The target is a TetR family transcriptional regulator C-terminal domain-containing protein from an unclassified Streptomyces.

Target sequence: MQDQRLRETHTGRVDDPREKLLAIFTAVIEETGLPTFRGCPMLNTHTEFPDPQHPANRVAVTHEQRVRQWMRDLAADARAADPEQLADDLLLVLNGVYVTATVLGPQGPAQRAGELARRLIRTACDEPGRP

Starting minibinder: MLELMAESILEILKAGDFDEPVKREVAELLRRVYENGDDTDEAYTAITTALALLVRDERERRRQ

The predicted pose of the binder on its target:
């Protein structure tokens, strides 16, 4: 009897928090390859409506805060030495994917984001000197 | 990611003082991200359209 099906169908396909972090980058890189892709809808909106009282600005800021918290929670689940630092590093890389794919195309430097994210996670979770 | 964007829009809709017709229109549009949209292009478009509706509503409100 195999219960692995429950893991694959209930909460998604990956239970490892490192793999969940990497899956975020895989998904965003795939978005950049879509014919309709025109950048990150949230970053684009924030740029166009910089008034912090504008509801579209508030949506964009709220979204970035939710992504940051999501990455922080996953980094803590992965037992990173400094989950906030890893989350902020990964958020910078993620937003870089959107911007770089918009400016230089999806086949440019944005394709490197998965490798960079993997290195940052390894450094934060596996470096010598950890207990 | 697009699902998280939809959740972020819905959070602001529920917390704000938007008119009920605006809340319903945006919520219905965003339902496509979950229920009708295995198509990432359609989900991406739903997000951008929802944001445009918030912008339009704010523009009308500021004219009053």
């Amino acid at each position: 009897m195999q219960d692995q099906r429950l893991r694959e169908t209930h909460t998604g396909r990956v239970d490892d928090p490192r793999e969940k972090l990497l899956a975020i980058f895989t998904a965003v890189i795939e978005e950049t390859g879509l014919p309709t892709f025109r950048g990150c809808p949230m970053l684009n909106t924030h740029t166009e409506f910089p008034d912090p009282q504008h509801p579209a600005n508030r949506v964009a800021v709220t979204h970035e805060q939710r992504v940051r918290q999501w990455m922080r929670d996953l980094a803590a689940d992965a037992r990173a030495a400094d989950p906030e630092q890893l989350a902020d590093d990964l958020l910078l890389v993620l937003n870089g994917v959107y911007v770089t794919a918009t400016v230089l195309g999806p086949q440019g430097p944005a394709q490197r984001a998965g490798e960079l994210a993997r290195r940052l996670i390894r450094t934060a979770c596996d470096e010598p000197g950890r207990p | 990611m697009l699902e998280l964007m939809a959740e972020s829009i819905l959070e602001i809709l529920k917390a704000g003082d938007f008119d009920e017709p605006v809340k319903r229109e945006v919520a219905e549009l965003l339902r496509r991200v979950y229920e009708n949209g295995d198509d990432t292009d359609e989900a991406y478009t739903a997000i951008t359209t929802a944001l445009a509706l918030l912008v339009r509503d704010e523009r009308e409100r500021r004219r009053q």

All structures and outcomes here are computed predictions rather than measurements, and real binding may differ.

Round 1 puts arginine in place of both Ser8 and Glu11, and leucine in place of Ile12, on the binder's first helix. The variant ranks far lower than the start and cannot be placed reliably on the target. Glu11 had formed a salt bridge with target Arg66, so the new positive charges may be repelled.

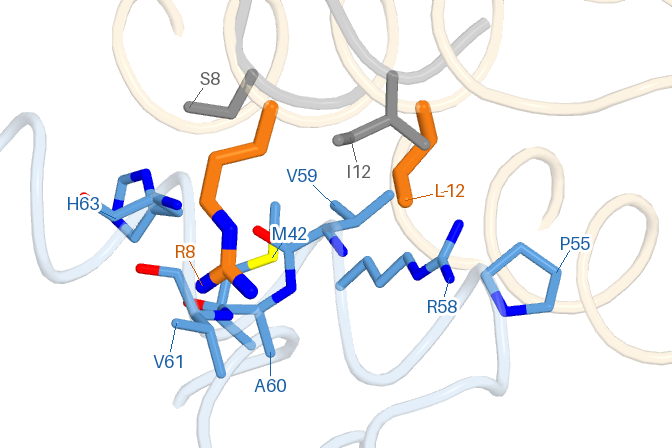
Leucine in place of Ile12 and arginine in place of Ser8, overlaid on the earlier pose, with old side chains gray, new ones orange, and target residues including Val59 and His63 blue. These views use one predicted model apiece and draw its polar contacts as dashes; the text goes by what most predictions agree on, which may be fewer bonds.

Round 2 tries glutamine in place of Ser8 and, on the third helix, tryptophan in place of Thr48, methionine in place of Val55 and serine in place of Glu58. Predicted affinity decreases sharply. The larger side chains reach more target residues, but binder Ile9 and Leu51 lose target Val59, suggesting that added bulk disturbs the fit.

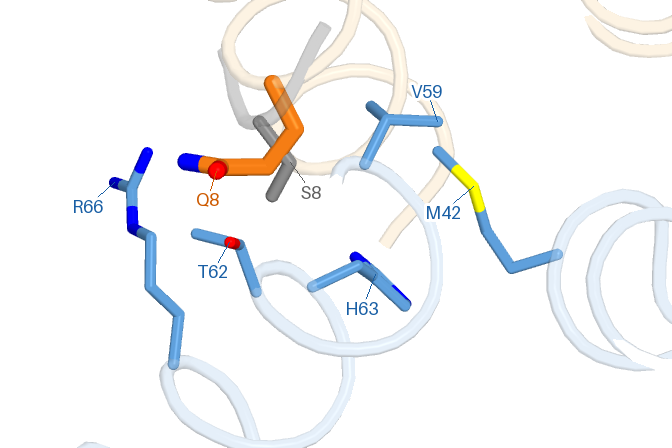
Glutamine in place of Ser8, near target Thr62 and His63.

With aspartate in place of Ser8, valine in place of Ile12 and tyrosine in place of Asp41, round 3 ranks lower. Asp8 takes over Glu11's salt bridge to target Arg66, while Tyr41 gives up the hydrogen bond to target Thr36. Either change could contribute.

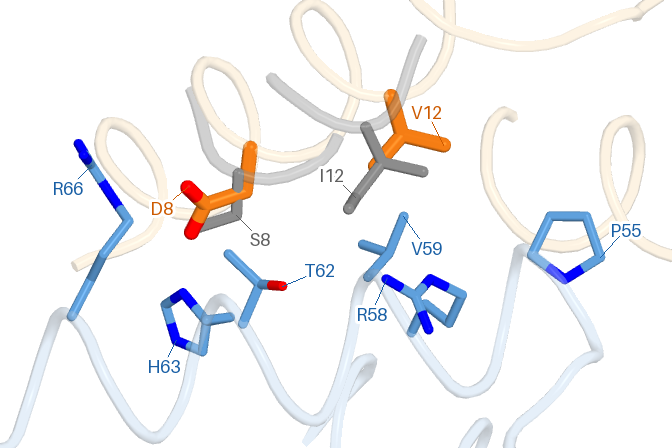
Aspartate in place of Ser8 and valine in place of Ile12, near target Val59, His63 and Arg66.

Round 4 places glycine in place of Ala27, on the second helix, and predicted affinity increases. Neither residue makes lasting contact with the target, so contacts do not explain the gain. This becomes the best design so far.

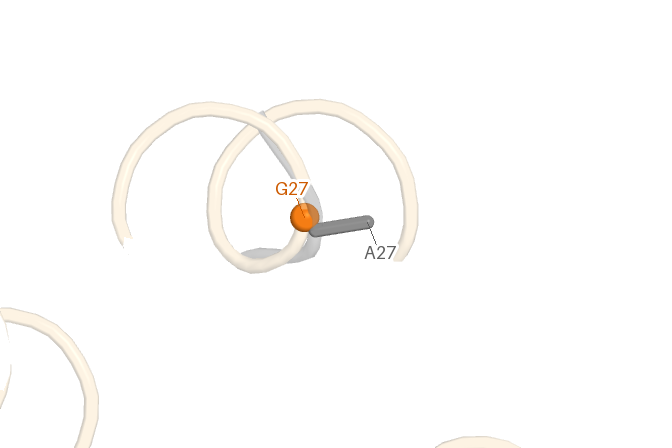
Glycine in place of Ala27, with no target residue nearby.

Leucine in place of Thr40, on the third helix, leaves the ranking essentially unchanged in round 5. The leucine keeps contact with target Leu34 and also reaches target Glu30, to no evident benefit. It is not kept.

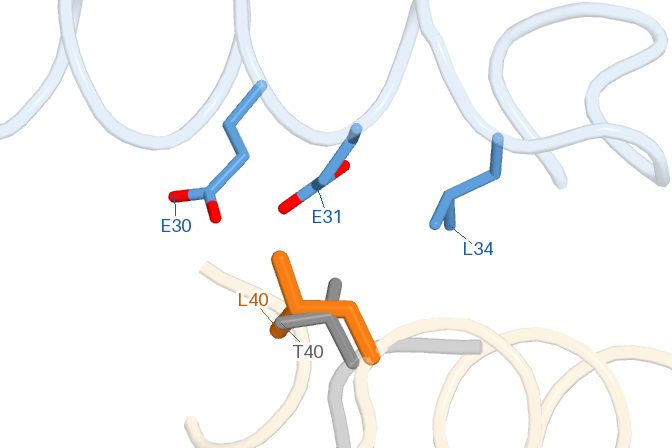
Leucine in place of Thr40, near target Glu30 and Leu34.

Round 6, with proline in place of Gly37, ranks far lower. This loop position has no persistent target contact before or after. Proline restricts the backbone far more than glycine, which may matter in this particular sequence.

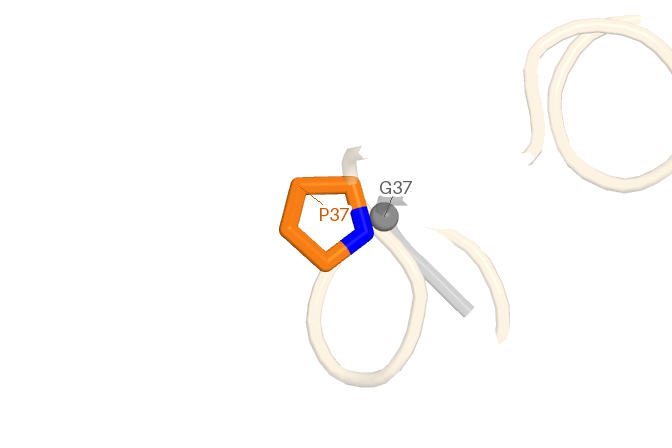
Proline in place of Gly37, with no target residue nearby.

In round 7, proline in place of Leu4 greatly decreases predicted affinity. From the start of the first helix, leucine lies against target His63, Arg66, Val67 and Trp70. Proline reaches only Trp70, and apparently nothing here makes up for the lost packing.

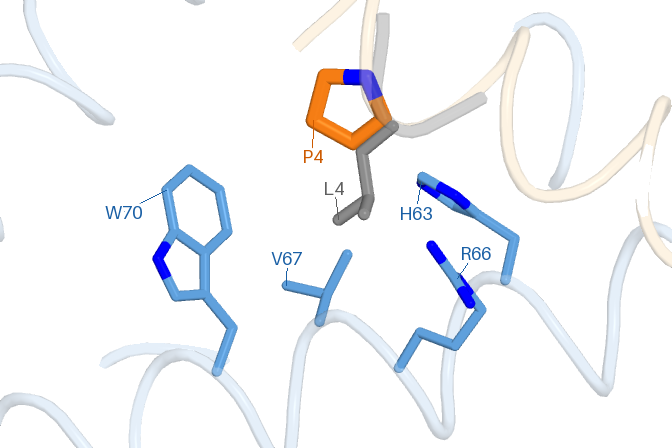
Proline in place of Leu4, near target His63, Val67 and Trp70.

Round 8 combines phenylalanine in place of Leu2, proline in place of Leu4, leucine in place of Thr40 and isoleucine in place of Leu54. It ranks higher, and all four substitutions carry forward. Phe2 extends from target Glu31 to Leu34, and Ile54 rests on target Pro55 and Ala56, where leucine only grazed Val59. Binder Met1 gains contact with target Trp70 and a backbone hydrogen bond to target Glu31. Together these gains may offset the proline, which is costly alone.

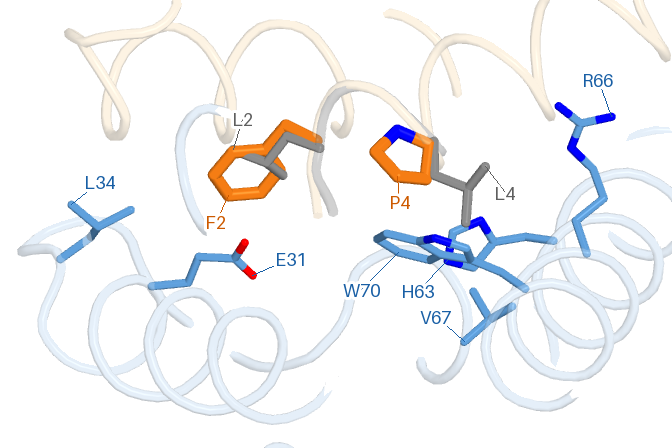
Proline in place of Leu4 and phenylalanine in place of Leu2, near target Glu31, Leu34 and Trp70.

Round 9 brings methionine in place of Ile9, aspartate in place of Glu11, threonine in place of Ile12 and leucine in place of Ile47. It ranks far lower than the best design so far. The salt bridge survives, but position 12 loses target Arg58, position 47 loses target Pro41, and binder Leu51 loses target Val59. Poorer nonpolar packing is a likely cause.

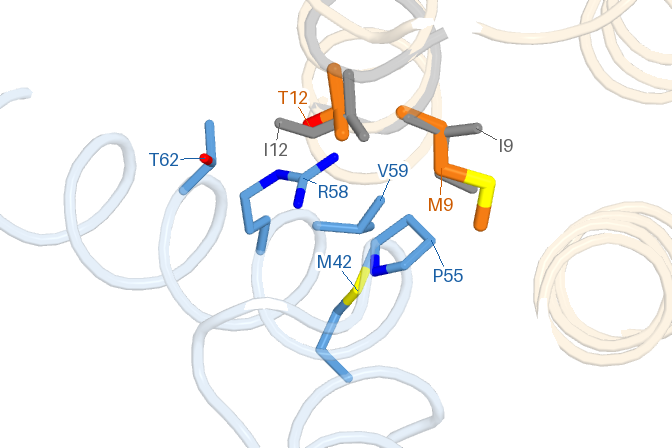
Threonine in place of Ile12 and methionine in place of Ile9, near target Met42, Arg58 and Val59.

With glutamate in place of Asp41 in round 10, predicted affinity holds about steady. The longer acid preserves the hydrogen bond to target Thr36, and its added contact with target Leu34 seems to matter little. Asp41 stays.

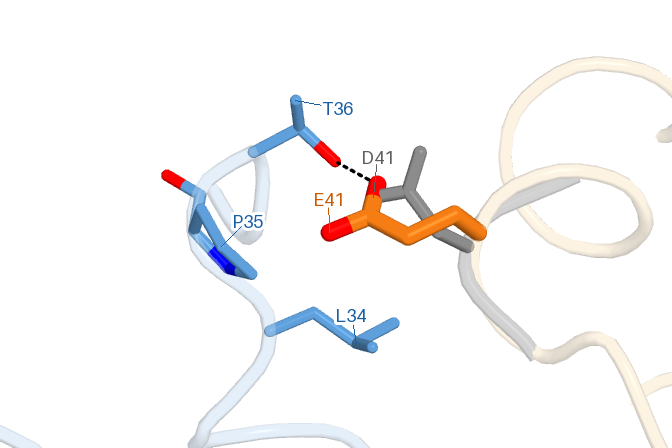
Glutamate in place of Asp41, near target Leu34 and Thr36.

Round 11 uses serine in place of Pro4, aspartate in place of Glu11 and asparagine in place of Arg62. Predicted affinity decreases steeply. Ser4 hydrogen-bonds to target His63, but both it and binder Met1 leave target Trp70. Neutral Asn62 also cannot keep the salt bridge to target Asp51, and the costs of these losses cannot be separated.

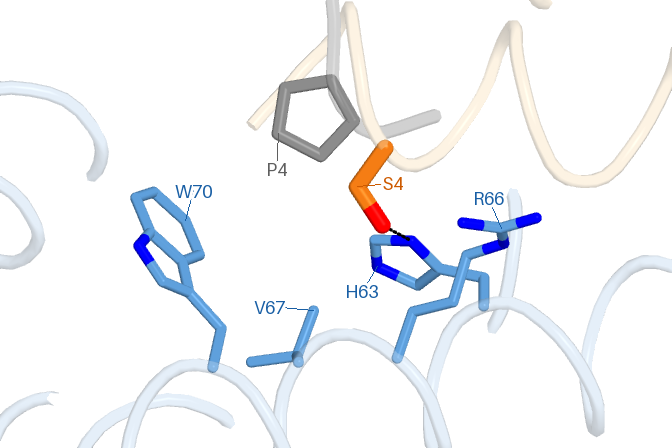
Serine in place of Pro4, near target His63 and Trp70.

Glutamate in place of Asp41, leucine in place of Thr48 and arginine in place of Glu60, all on the third helix, make round 12 rank far lower. No dependable binding arrangement emerges, so contacts offer no explanation. Since Glu41 alone is tolerated, suspicion falls on the other two substitutions or the combination.

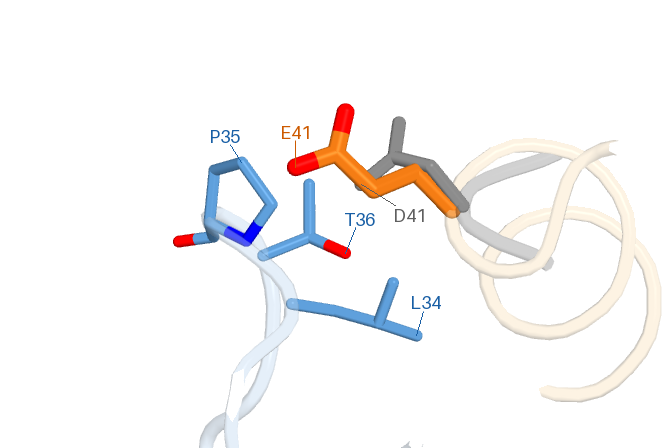
Glutamate in place of Asp41, overlaid on the earlier pose near target Leu34 and Thr36.

Round 13 puts aspartate in place of Phe2, and predicted affinity decreases greatly. The ring's contacts with target Glu31 and Leu34 vanish, and the binder sits differently. A short acid probably fits poorly beside a glutamate of like charge and a nonpolar leucine.

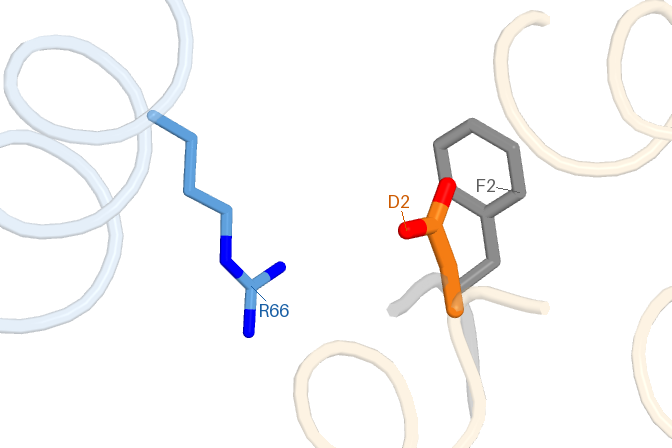
Aspartate in place of Phe2, with the old binder overlaid on the new pose and target Arg66 drawn.

Round 14 joins valine in place of Ile12, proline in place of Gly37 and asparagine in place of Thr48. The variant ranks higher and becomes the best design so far. Asn48 stays against target Pro41 while adding a hydrogen bond to target Arg38, a good partner for its amide. Val12 keeps target Arg58 and Val59 and adds Thr62, and binder Ser8 gains a hydrogen bond to target Arg66. Pro37 still has no lasting target contact. No single substitution can be credited, and the contrast with round 6 shows how much context matters.

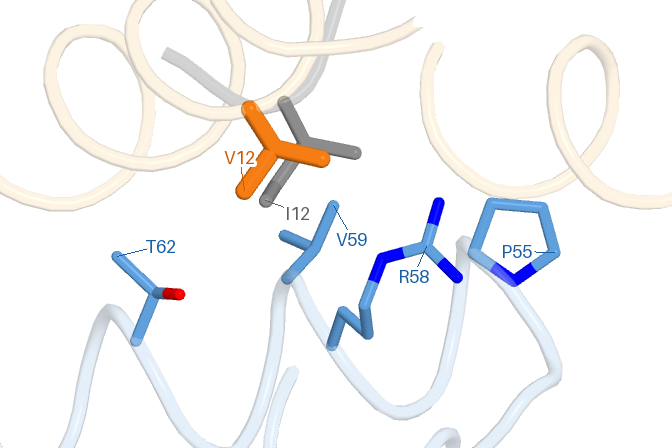
Valine in place of Ile12, near target Arg58, Val59 and Thr62.

Arginine in place of Leu51, midway along the third helix, ranks far lower in round 15. Leucine covers the nonpolar patch of target Pro41, Met42 and Val59. Arginine trades this for a hydrogen bond to target Thr45 and a salt bridge to target Glu48, while nearing the like charge of target Arg38. The polar gains apparently fail to compensate.

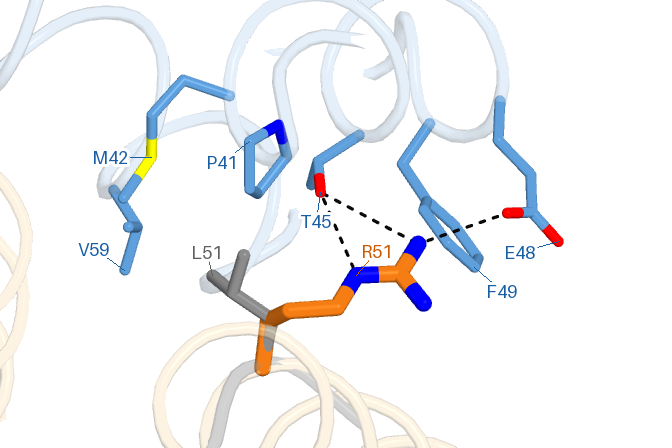
Arginine in place of Leu51, near target Met42, Thr45 and Glu48.

Round 16 tests aspartate in place of Glu11 alone, and predicted affinity barely moves. The shorter acid still pairs with target Arg66, though binder Val12 loses target Thr62. Charge seems to matter more than length here, and Glu11 stays.

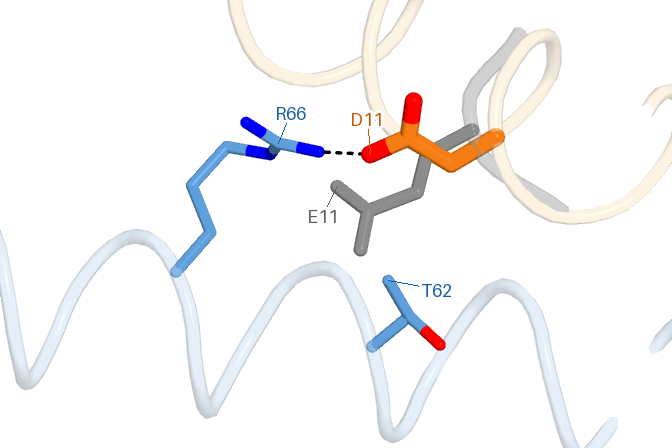
Aspartate in place of Glu11, near target Thr62 and Arg66.

In round 17, threonine in place of Met5, on the first helix, sharply decreases predicted affinity. Threonine retains target Met42 and His63 but misses Pro41, and binder Met1 slips off target Val28 and Val67. Methionine's long nonpolar reach is probably what suits this spot.

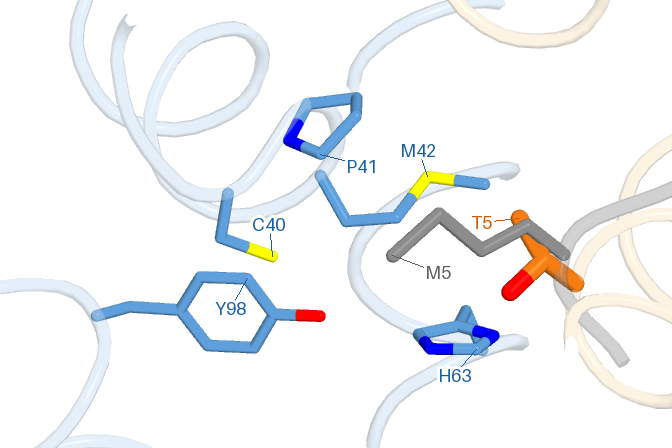
Threonine in place of Met5, near target Pro41, Met42 and His63.

Round 18 has tyrosine in place of both Phe18 and Asp41, and alanine in place of Arg62. It ranks much lower. Loop residue 18 now only brushes target Pro55, and the hydrogen bond to target Thr36 and salt bridge to target Asp51 both disappear. Any of these losses may contribute.

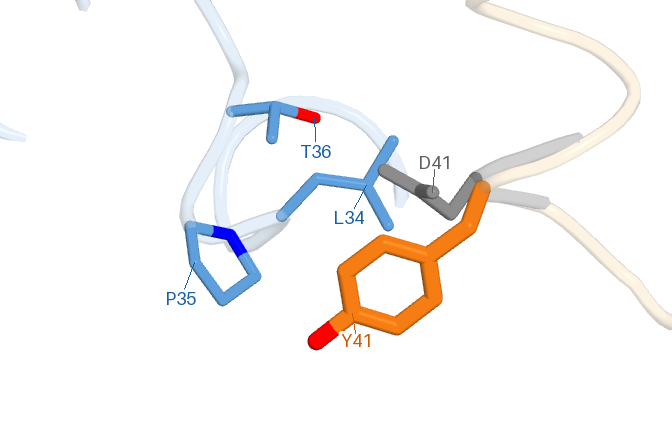
Tyrosine in place of Asp41, near target Leu34, Pro35 and Thr36.

The best design overall comes from round 14 and ranks far higher than the start, with a confidently predicted interface. It carries Phe2, Pro4, Val12, Gly27, Pro37, Leu40, Asn48 and Ile54.

Final sequence: MFEPMAESILEVLKAGDFDEPVKREVGELLRRVYENPDDLDEAYTAINTALALIVRDERERRRQ

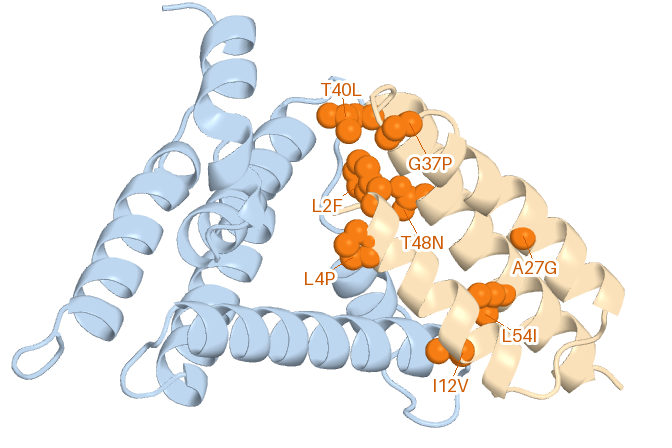
The whole final complex, with the target pale blue, the binder pale orange and side chains that differ from the start as orange spheres.

The predictions favor a nonpolar center, with binder Met5, Ile9, Val12, Ile47 and Leu51 covering target Pro41, Met42 and Val59. Further nonpolar side chains surround it: Met1 and Pro4 at target Trp70, Phe2 at target Leu34, Phe18 and Ile54 at target Pro55, and Val55 at target Phe49. Binder Tyr44, never varied, lies against target Phe37 and hydrogen-bonds to the neighboring backbone.

The favored polar partners are an acid at position 11 for target Arg66, an acid at 41 for target Thr36, a small serine at 8 for target His63, asparagine at 48 for target Arg38, and arginine at 62 for target Asp51. The last three are tested only in combinations. The predictions disfavor aspartate at 2, threonine at 5, arginine at 51 and, less certainly, bulky residues at 8 and 48. Prolines at 4 and 37 are costly alone and are accepted only alongside other substitutions.